# Designing a nanobody against a ketosteroid isomerase-related protein

The target is a ketosteroid isomerase-related protein from Chloroflexota.

Target sequence: MEESVRAVLALWDAFDHLDFDAAGALLADDFVCEWPQSGERIRGRANFVAVNAHYPGRWRIRVLRVVAGGDEVVTEVEATWGEEKARAISFFRVRNGRICHLREFWPEPYPAQAWRAAWVEQG

Starting nanobody, numbered sequentially along the chain: QVQLVESGGGLVQPGGRLRLSCAASGFTGSIGIAQWYRQSPGTERELVAAIGSKSDNTDYGDSVKGRFTISRDNAKTTVYLEMNSLKPEDTATYYCSAARPPRVYWGRGTQVTVSS

Computed backbone of the complex, before any changes:
Amino acid sequence: MEESVRAVLALWDAFDHLDFDAAGALLADDFVCEWPQSGERIRGRANFVAVNAHYPGRWRIRVLRVVAGGDEVVTEVEATWGEEKARAISFFRVRNGRICHLREFWPEPYPAQAWRAAWVEQG
Amino acid sequence: QVQLVESGGGLVQPGGRLRLSCAASGFTGSIGIAQWYRQSPGTERELVAAIGSKSDNTDYGDSVKGRFTISRDNAKTTVYLEMNSLKPEDTATYYCSAARPPRVYWGRGTQVTVSS
């Protein structure tokens, strides 16, 4: 397992255990997180830790997919509380074993579309 | 506009009971997990109770287990907190929240005061 993948999986494991200090320790000093959907940017380890630590609920994290190349890692994860589910697609850059950049999307579910029903299956 | 509006707070004697309500409006679809938090002056907000959108999946803060019950009526888009055996330590502003990562919405709060 590449060092970059190991760091990213450790981050998700820290979130799954609500260990936000451990999550922060995996970040580079110049870490930045971007959320293109809202236009927000988080600069720095302390701010990232605070945002996640103040989000309400005891959400569990399951990593569904990892794709890596060089210093870039992309994950698909599922956050759950009971039957509530959310999905995140996260693009990480890792430098010297530490995460220095995160660009993250939280897709919203949408209903199956009738106009294409003849060509799709529903799960 | 997304709104959460709490009601049902007030003054009650130790050992009494109250029922808080949180009416949700303006959401497209499920409000996600519903939660009650409370905060006394000079403290951080603390979890009181949480409930999932579809079922009896619940969570409670240690100090209220066995005394408080969270429930929801999805047809009315309303969340409830039944508070029994109230203690002076339960005095706080109670806030309703609706959460689904990465978003959370908060109500403005309702005051509960437990005193003799």
């Amino acid at each position: 397992m590449e060092e970059s993948v190991r760091a990213v999986l450790a981050l998700w494991d820290a979130f799954d255990h609500l260990d936000f200090d451990a999550a922060g320790a995996l970040l580079a000093d110049d870490f930045v997180c971007e959320w293109p959907q809202s236009g927000e940017r988080i600069r720095g380890r302390a701010n990232f830790v605070a945002v996640n630590a103040h989000y309400p609920g005891r959400w569990r994290i399951r990593v569904l997919r990892v794709v890596a190349g060089g210093d870039e890692v992309v994950t698909e994860v599922e956050a759950t509380w009971g039957e509530e589910k959310a999905r995140a697609i996260s693009f990480f850059r890792v430098r010297n074993g530490r995460i220095c950049h995160l660009r993250e999307f939280w897709p919203e579910p949408y209903p199956a579309q009738a106009w294409r029903a003849a060509w799709v299956e529903q799960g | 506009q997304v709104q959460l509006v709490e009601s049902g707070g007030g003054l009650v004697q130790p050992g009494g009971r109250l029922r808080l309500s949180c009416a949700a409006s303006g959401f497209t679809g499920s409000i996600g997990i519903a939660q009650w938090y409370r905060q006394s002056p000079g403290t951080e907000r603390e979890l009181v109770a949480a409930i999932g959108s579809k079922s009896d999946n619940t969570d409670y803060g240690d100090s209220v287990k066995g005394r408080f019950t969270i429930s929801r009526d999805n047809a009315k888009t309303t969340v409830y907190l039944e508070m029994n055996s109230l203690k002076p330590e339960d005095t706080a502003t109670y806030y309703c929240s609706a959460a689904r990562p990465p978003r959370v919405y908060w109500g403005r709060g309702t005051q509960v005061t437990v005193s003799s």

All structures and binding outcomes here are predictions from computed models, not measurements.

## CDR3 and its neighboring loops

The first variant makes two swaps in the binder, A99→G and R100→E. A99 only grazes the target, whereas R100 hydrogen-bonds to target Y55 and K85, rests against P109 and forms a salt bridge with E108. Introducing the pair sharply lowers predicted affinity, so the starting design stays. G99 makes no lasting contact, and E100 merely brushes target Y55. Putting a negative charge near the target's E108 is the likely main cost.

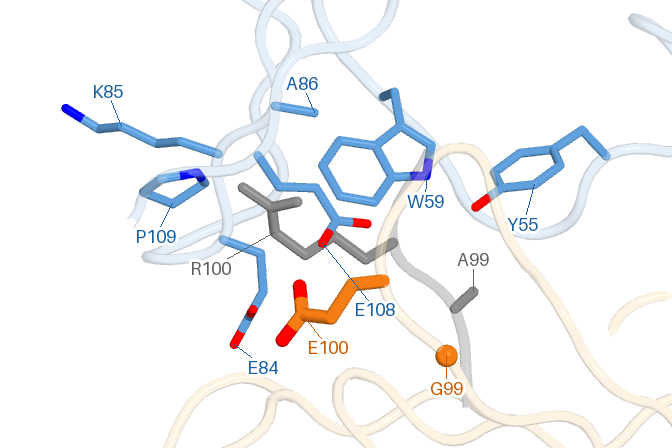
R100→E and A99→G are shown with old side chains in gray, new ones in orange, and target residues including Y55, K85 and E108 in blue. Only one of the repeated predictions is pictured each time, with dashes for its possible hydrogen bonds; a bond that most other predictions lack is treated as absent in the text.

Next come T58→S and V104→I. Binder T58 skims target W81, and V104 lies against target Y55 and P56. One would expect this variant to bind more weakly than the start. I104 keeps both partners, but binder Y37 loses its contact with target P56, suggesting that the extra bulk disturbs a shared patch.

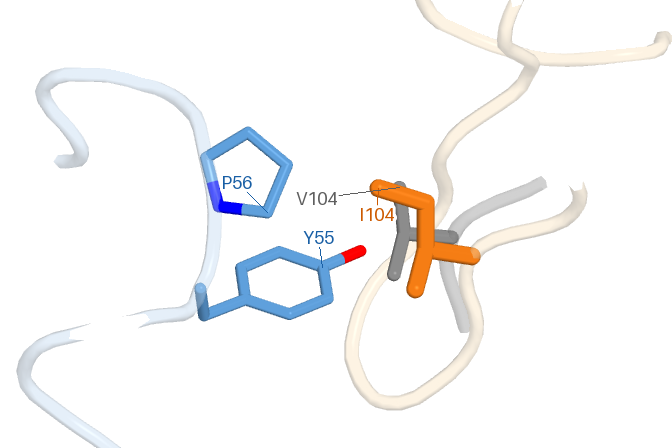
V104→I is shown beside target Y55 and P56.

I51→P changes a residue at the edge of target W81, and P101→A changes one nestled among target Y55, W59, A86 and W106. If the binder takes on both, its engagement is predicted to suffer. A101 gains a backbone hydrogen bond to target Y55 but no longer reaches A86, and binder I33, Y37 and A50 each lose a contact. Either adding or removing a proline could reshape a loop.

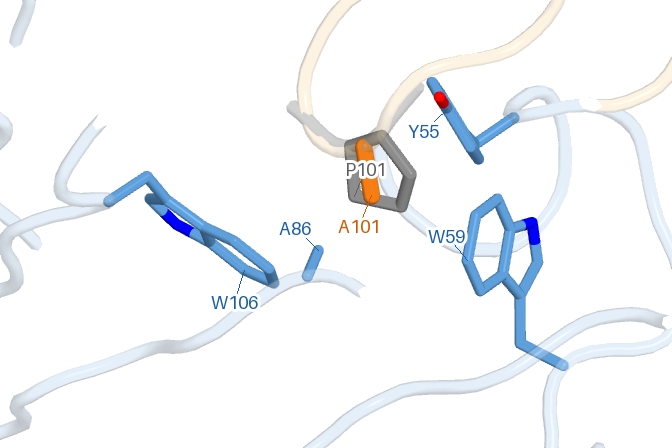
P101→A is shown among target Y55, W59, A86 and W106.

S30→Y and K54→H replace residues that lightly touch target E84 and E83, respectively. Incorporating them is predicted to reduce affinity. Y30 now leans on target E84 and hydrogen-bonds to it, and other contacts appear too, so the contacts do not explain the loss.

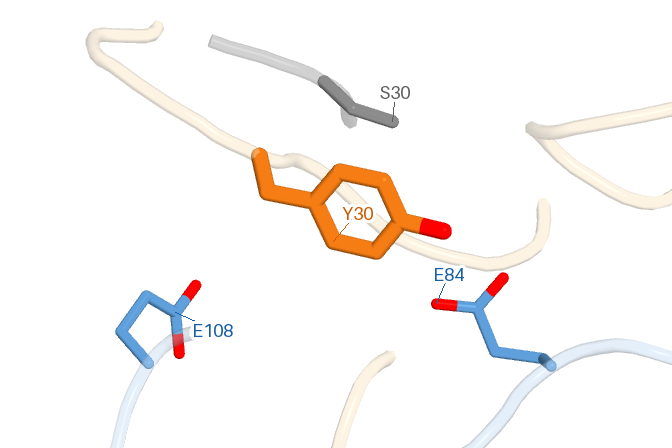
S30→Y is shown with target E84 and E108, the old binder overlaid on the new pose.

Another variant pairs S53→N with P101→I. Binder S53 holds target E84 through backbone and side-chain hydrogen bonds, while P101 occupies the aromatic patch formed by target Y55, W59 and W106. In the model, the change seems to hurt. I101 keeps all of proline's partners, but N53 scarcely meets target E84, and binder R100 loses two hydrogen bonds. Serine's small size and proline's rigidity may both matter.

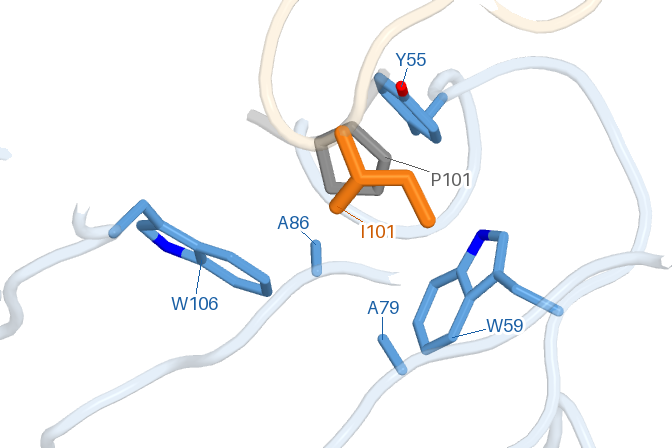
P101→I is shown with target Y55, W59, A86 and W106.

S53→R, A99→Y and P101→L revisit those two sites and the alanine that grazes target Y55, P56 and W59. Introducing them greatly decreases predicted affinity. No reliable bound arrangement emerges, so crowding by three larger side chains is only a guess.

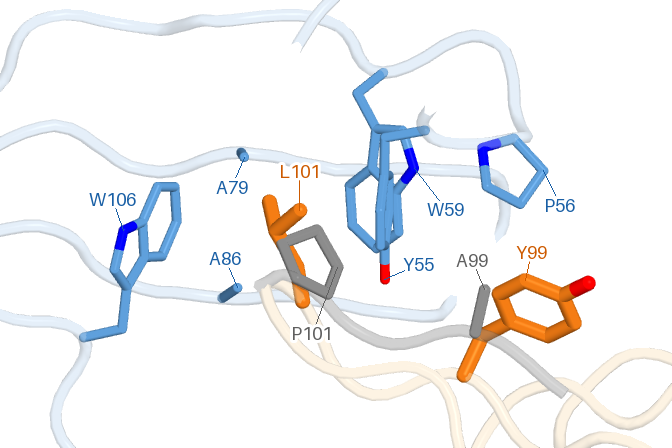
P101→L and A99→Y are shown with target Y55, P56, W59 and W106.

## CDR1, CDR2 and the surface around target W81

I33→S replaces a side chain lying against target W59, W81 and E84. It comes with R103→I, at a residue that makes a salt bridge to target E108 and a backbone hydrogen bond to Y55. One would expect far weaker binding than from the starting design. The binder cannot be placed with confidence, plausibly because serine offers the two tryptophans too little nonpolar surface.

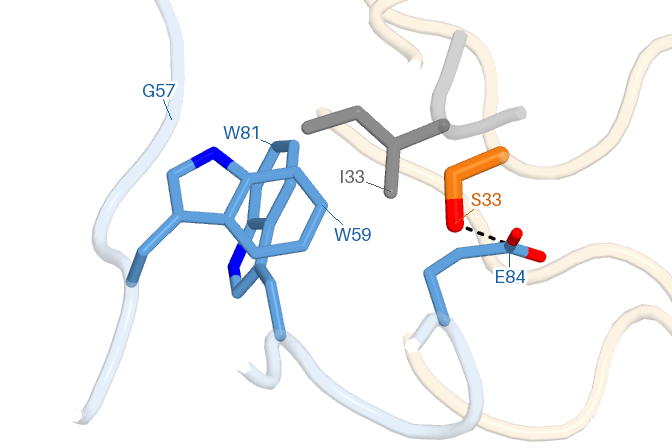
I33→S is shown near target W59, W81 and E84.

S30→G and G52→L alter two residues on the fringe of target E84, with G52 also skimming target W81. With both, the binder's engagement is predicted to be impaired. L52 reaches target E83, but G30 has no stable partner and binder R100 loses its bond to target K85. With contacts both gained and lost, the cause is unclear.

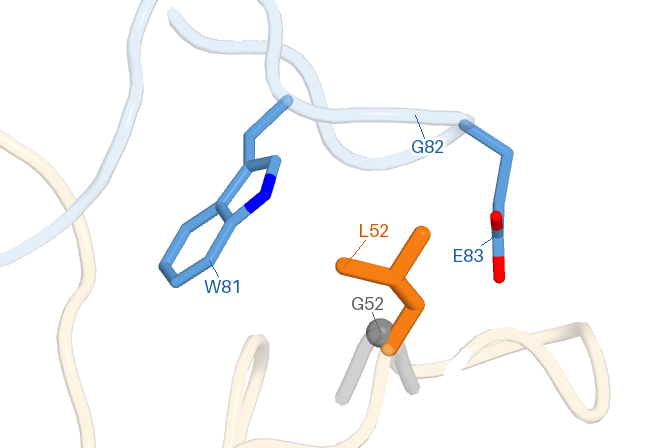
G52→L is shown beside target W81, G82 and E83.

G32→A and I33→P change a glycine that brushes target E84 and the isoleucine spanning target W59 and W81. Incorporating them is expected to reduce affinity. Neither new residue keeps a steady contact, and binder A50 no longer rests on target W81. Proline probably cannot present a side chain where these rings need one.

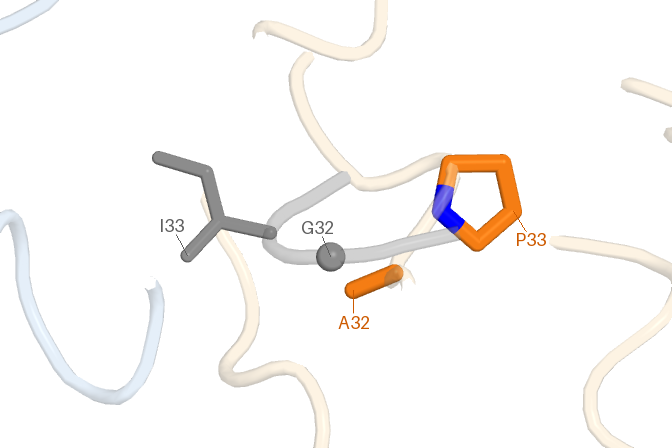
I33→P and G32→A are shown with the old binder overlaid on the new pose and no target residue near enough to draw.

I33→V and R103→L act on that same tryptophan contact and on an arginine paired with target E108. The change seems to help predicted binding, and this becomes the best design so far. V33 keeps all three of isoleucine's partners, L103 keeps the backbone bond to target Y55, and binder K54 settles against target E83. The salt bridge from position 103 appears dispensable, though neither swap can be credited alone.

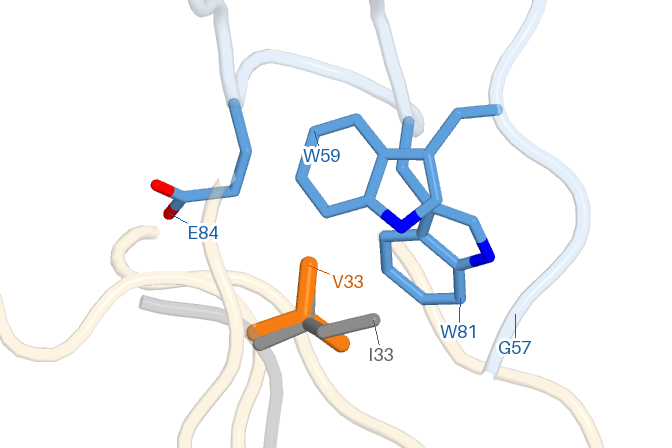
I33→V is shown with target W59, W81 and E84.

On this new background come D56→V and T58→I. Binder D56 has no steady partner, and T58 only skims target W81. Introducing the pair increases predicted affinity, and both swaps are carried forward. V56 grazes target E83, I58 makes no lasting contact, and binder R100 now meets target A86. These small shifts explain little, although removing a negative charge near target E83 may ease repulsion.

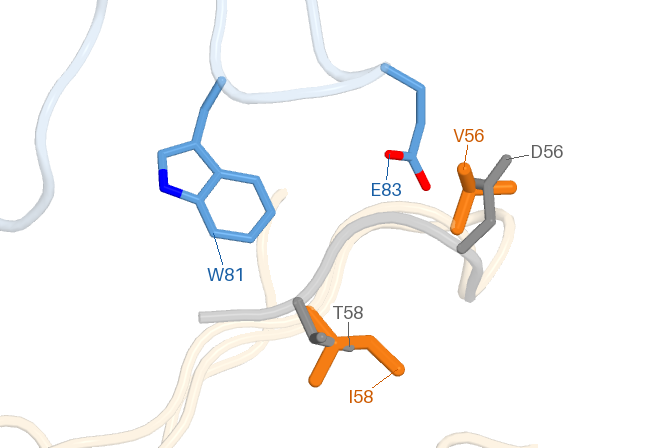
T58→I and D56→V are shown with target W81 and E83.

## The aromatic patch and target E108

A50→V enlarges a residue resting on target W81, while R100→P removes the remaining salt bridge to target E108. One would expect this variant to bind much more weakly than the best design so far. The model finds no dependable pose. Proline lacks both arginine's charge and a backbone NH, and valine may crowd the tryptophan.

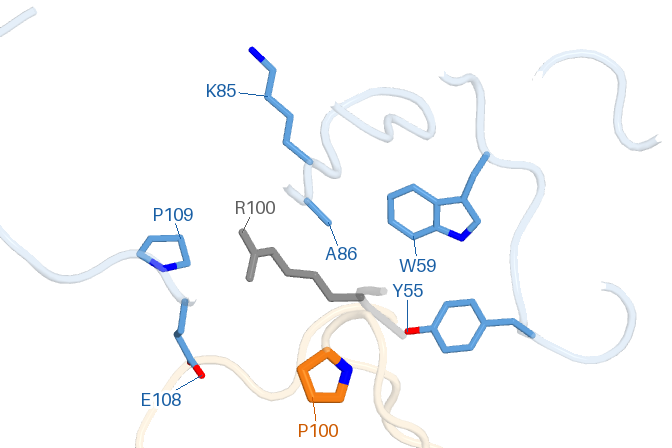
R100→P is shown with target Y55, K85, E108 and P109.

V33→N and P101→L alter two residues that both press on target W59. If the binder takes them on, its engagement is predicted to be severely impaired. N33 loses target W59, L101 loses target A86, and contacts from binder S53, N57 and R100 also fall away. A polar amide probably suits the tryptophan poorly, and leucine cannot constrain the loop as proline does.

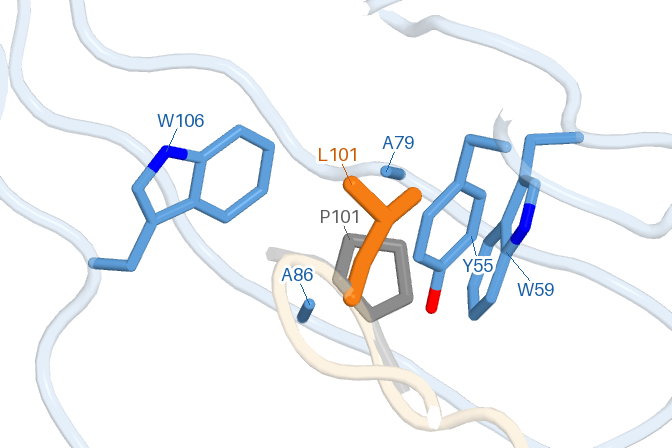
P101→L is shown among target Y55, W59, A86 and W106.

D59→P and A99→Q replace binder residues in light contact with the target, the first at W81 and the second at Y55, P56 and W59. Incorporating them lowers computed affinity. Q99 lies against all three of its neighbors and adds two hydrogen bonds, but binder Y37 loses target P56, and binder N57 loses target W81 and G82. The new contacts may come at the expense of a better overall fit.

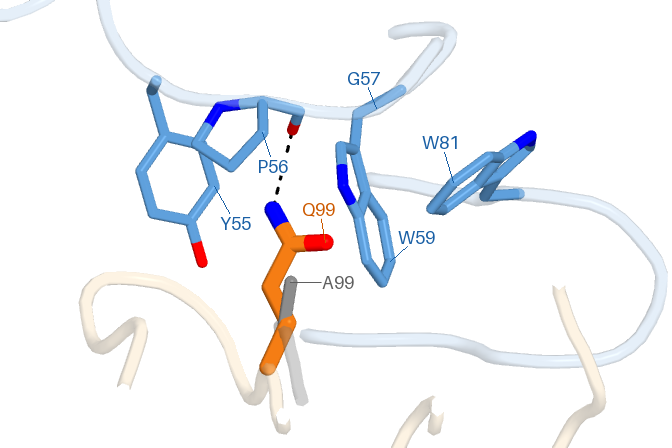
A99→Q is shown with target Y55, P56 and W59.

## Around target E83 and E84

S53→H is combined with R100→D. Binder S53 by now hydrogen-bonds to both target E83 and E84, and R100 still pairs with target E108. The change seems to hurt badly in the model. H53 retains just one hydrogen bond, from its backbone to target E84, while D100 sets a negative charge near target E108. Repulsion there would fit the earlier result with R100→E.

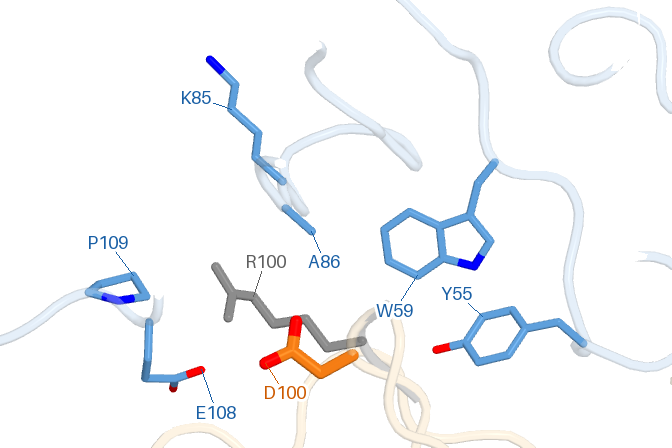
R100→D is shown with target Y55, K85 and E108.

S53→R and V104→K put positive charges at the serine bonded to target E84 and the valine covering target Y55 and P56. Introducing them greatly decreases predicted affinity. R53 forms a salt bridge with target E84 and K104 keeps valine's partners, but binder R100 loses target K85 and A86. Charge pairing apparently cannot offset the added bulk at 53, the charge on a largely nonpolar patch at 104, or both.

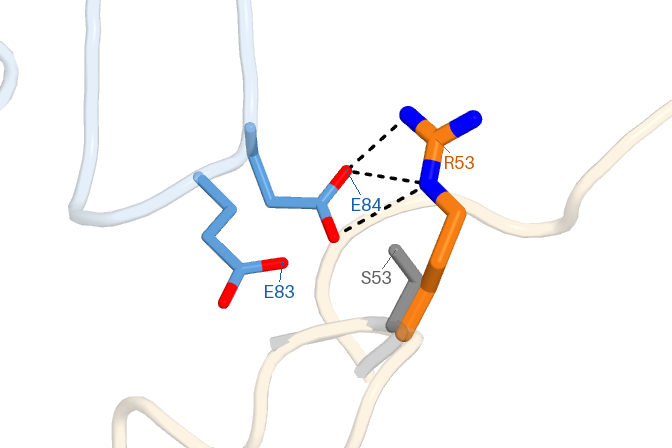
S53→R is shown beside target E83 and E84.

S30→N, V33→L and K54→S come together. Binder S30 grazes target E84, V33 touches target W59, W81 and E84, and K54 lies against target E83 with a backbone hydrogen bond. One would expect this variant to bind more tightly than the best design so far, and it is kept. N30 remains peripheral, L33 covers both tryptophans while leaving target E84, and binder S54 and N57 each add a hydrogen bond to target E83. The richer network and leucine's fit may both contribute.

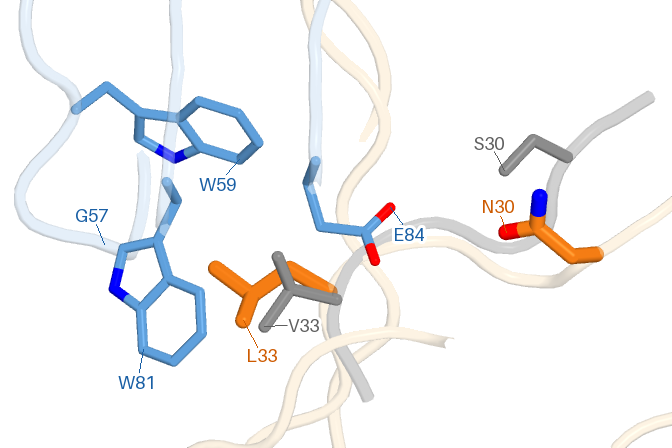
V33→L and S30→N are shown with target W59, W81 and E84.

## The whole interface

The best design overall carries S30→N, I33→L, K54→S, D56→V, T58→I and R103→L. Its interface is modelled with confidence, and it is predicted to bind far better than the start.

Final sequence: QVQLVESGGGLVQPGGRLRLSCAASGFTGNIGLAQWYRQSPGTERELVAAIGSSSVNIDYGDSVKGRFTISRDNAKTTVYLEMNSLKPEDTATYYCSAARPPLVYWGRGTQVTVSS

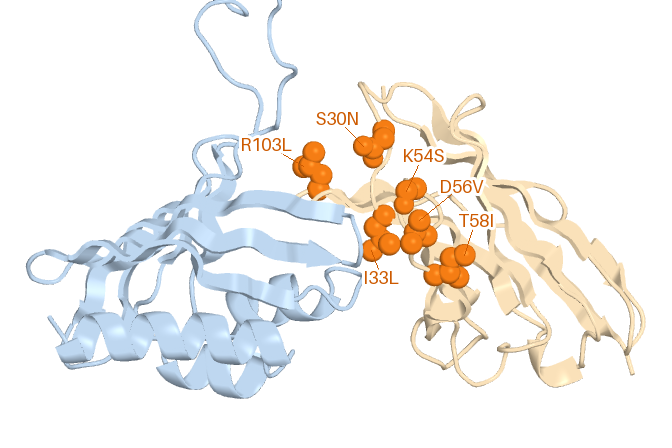
The final complex is shown with the target in pale blue, the binder in pale orange and the changed side chains as orange spheres.

Against the target's aromatic residues, the predictions favor nonpolar side chains of modest size. Binder position 33 does best with an aliphatic residue such as leucine or valine across target W59 and W81, supported by a small A50. Binder P101 fits among target Y55, W59, A86 and W106, while binder V104, Y37 and the nanobody's own W106 gather around target P56.

At the acidic sites, the predictions favor arginine at binder position 100 for target E108, and small hydrogen-bonding residues, binder S53, S54 and N57, for target E83 and E84. Position 103 can give up its charge, with leucine preserving the backbone bond to target Y55.

The predictions disfavor an acid or proline at 100, a polar residue or proline at 33, larger side chains at 53, 99 or 104, and replacing P101. Because every variant combines swaps, each of these preferences is an inference rather than an isolated effect.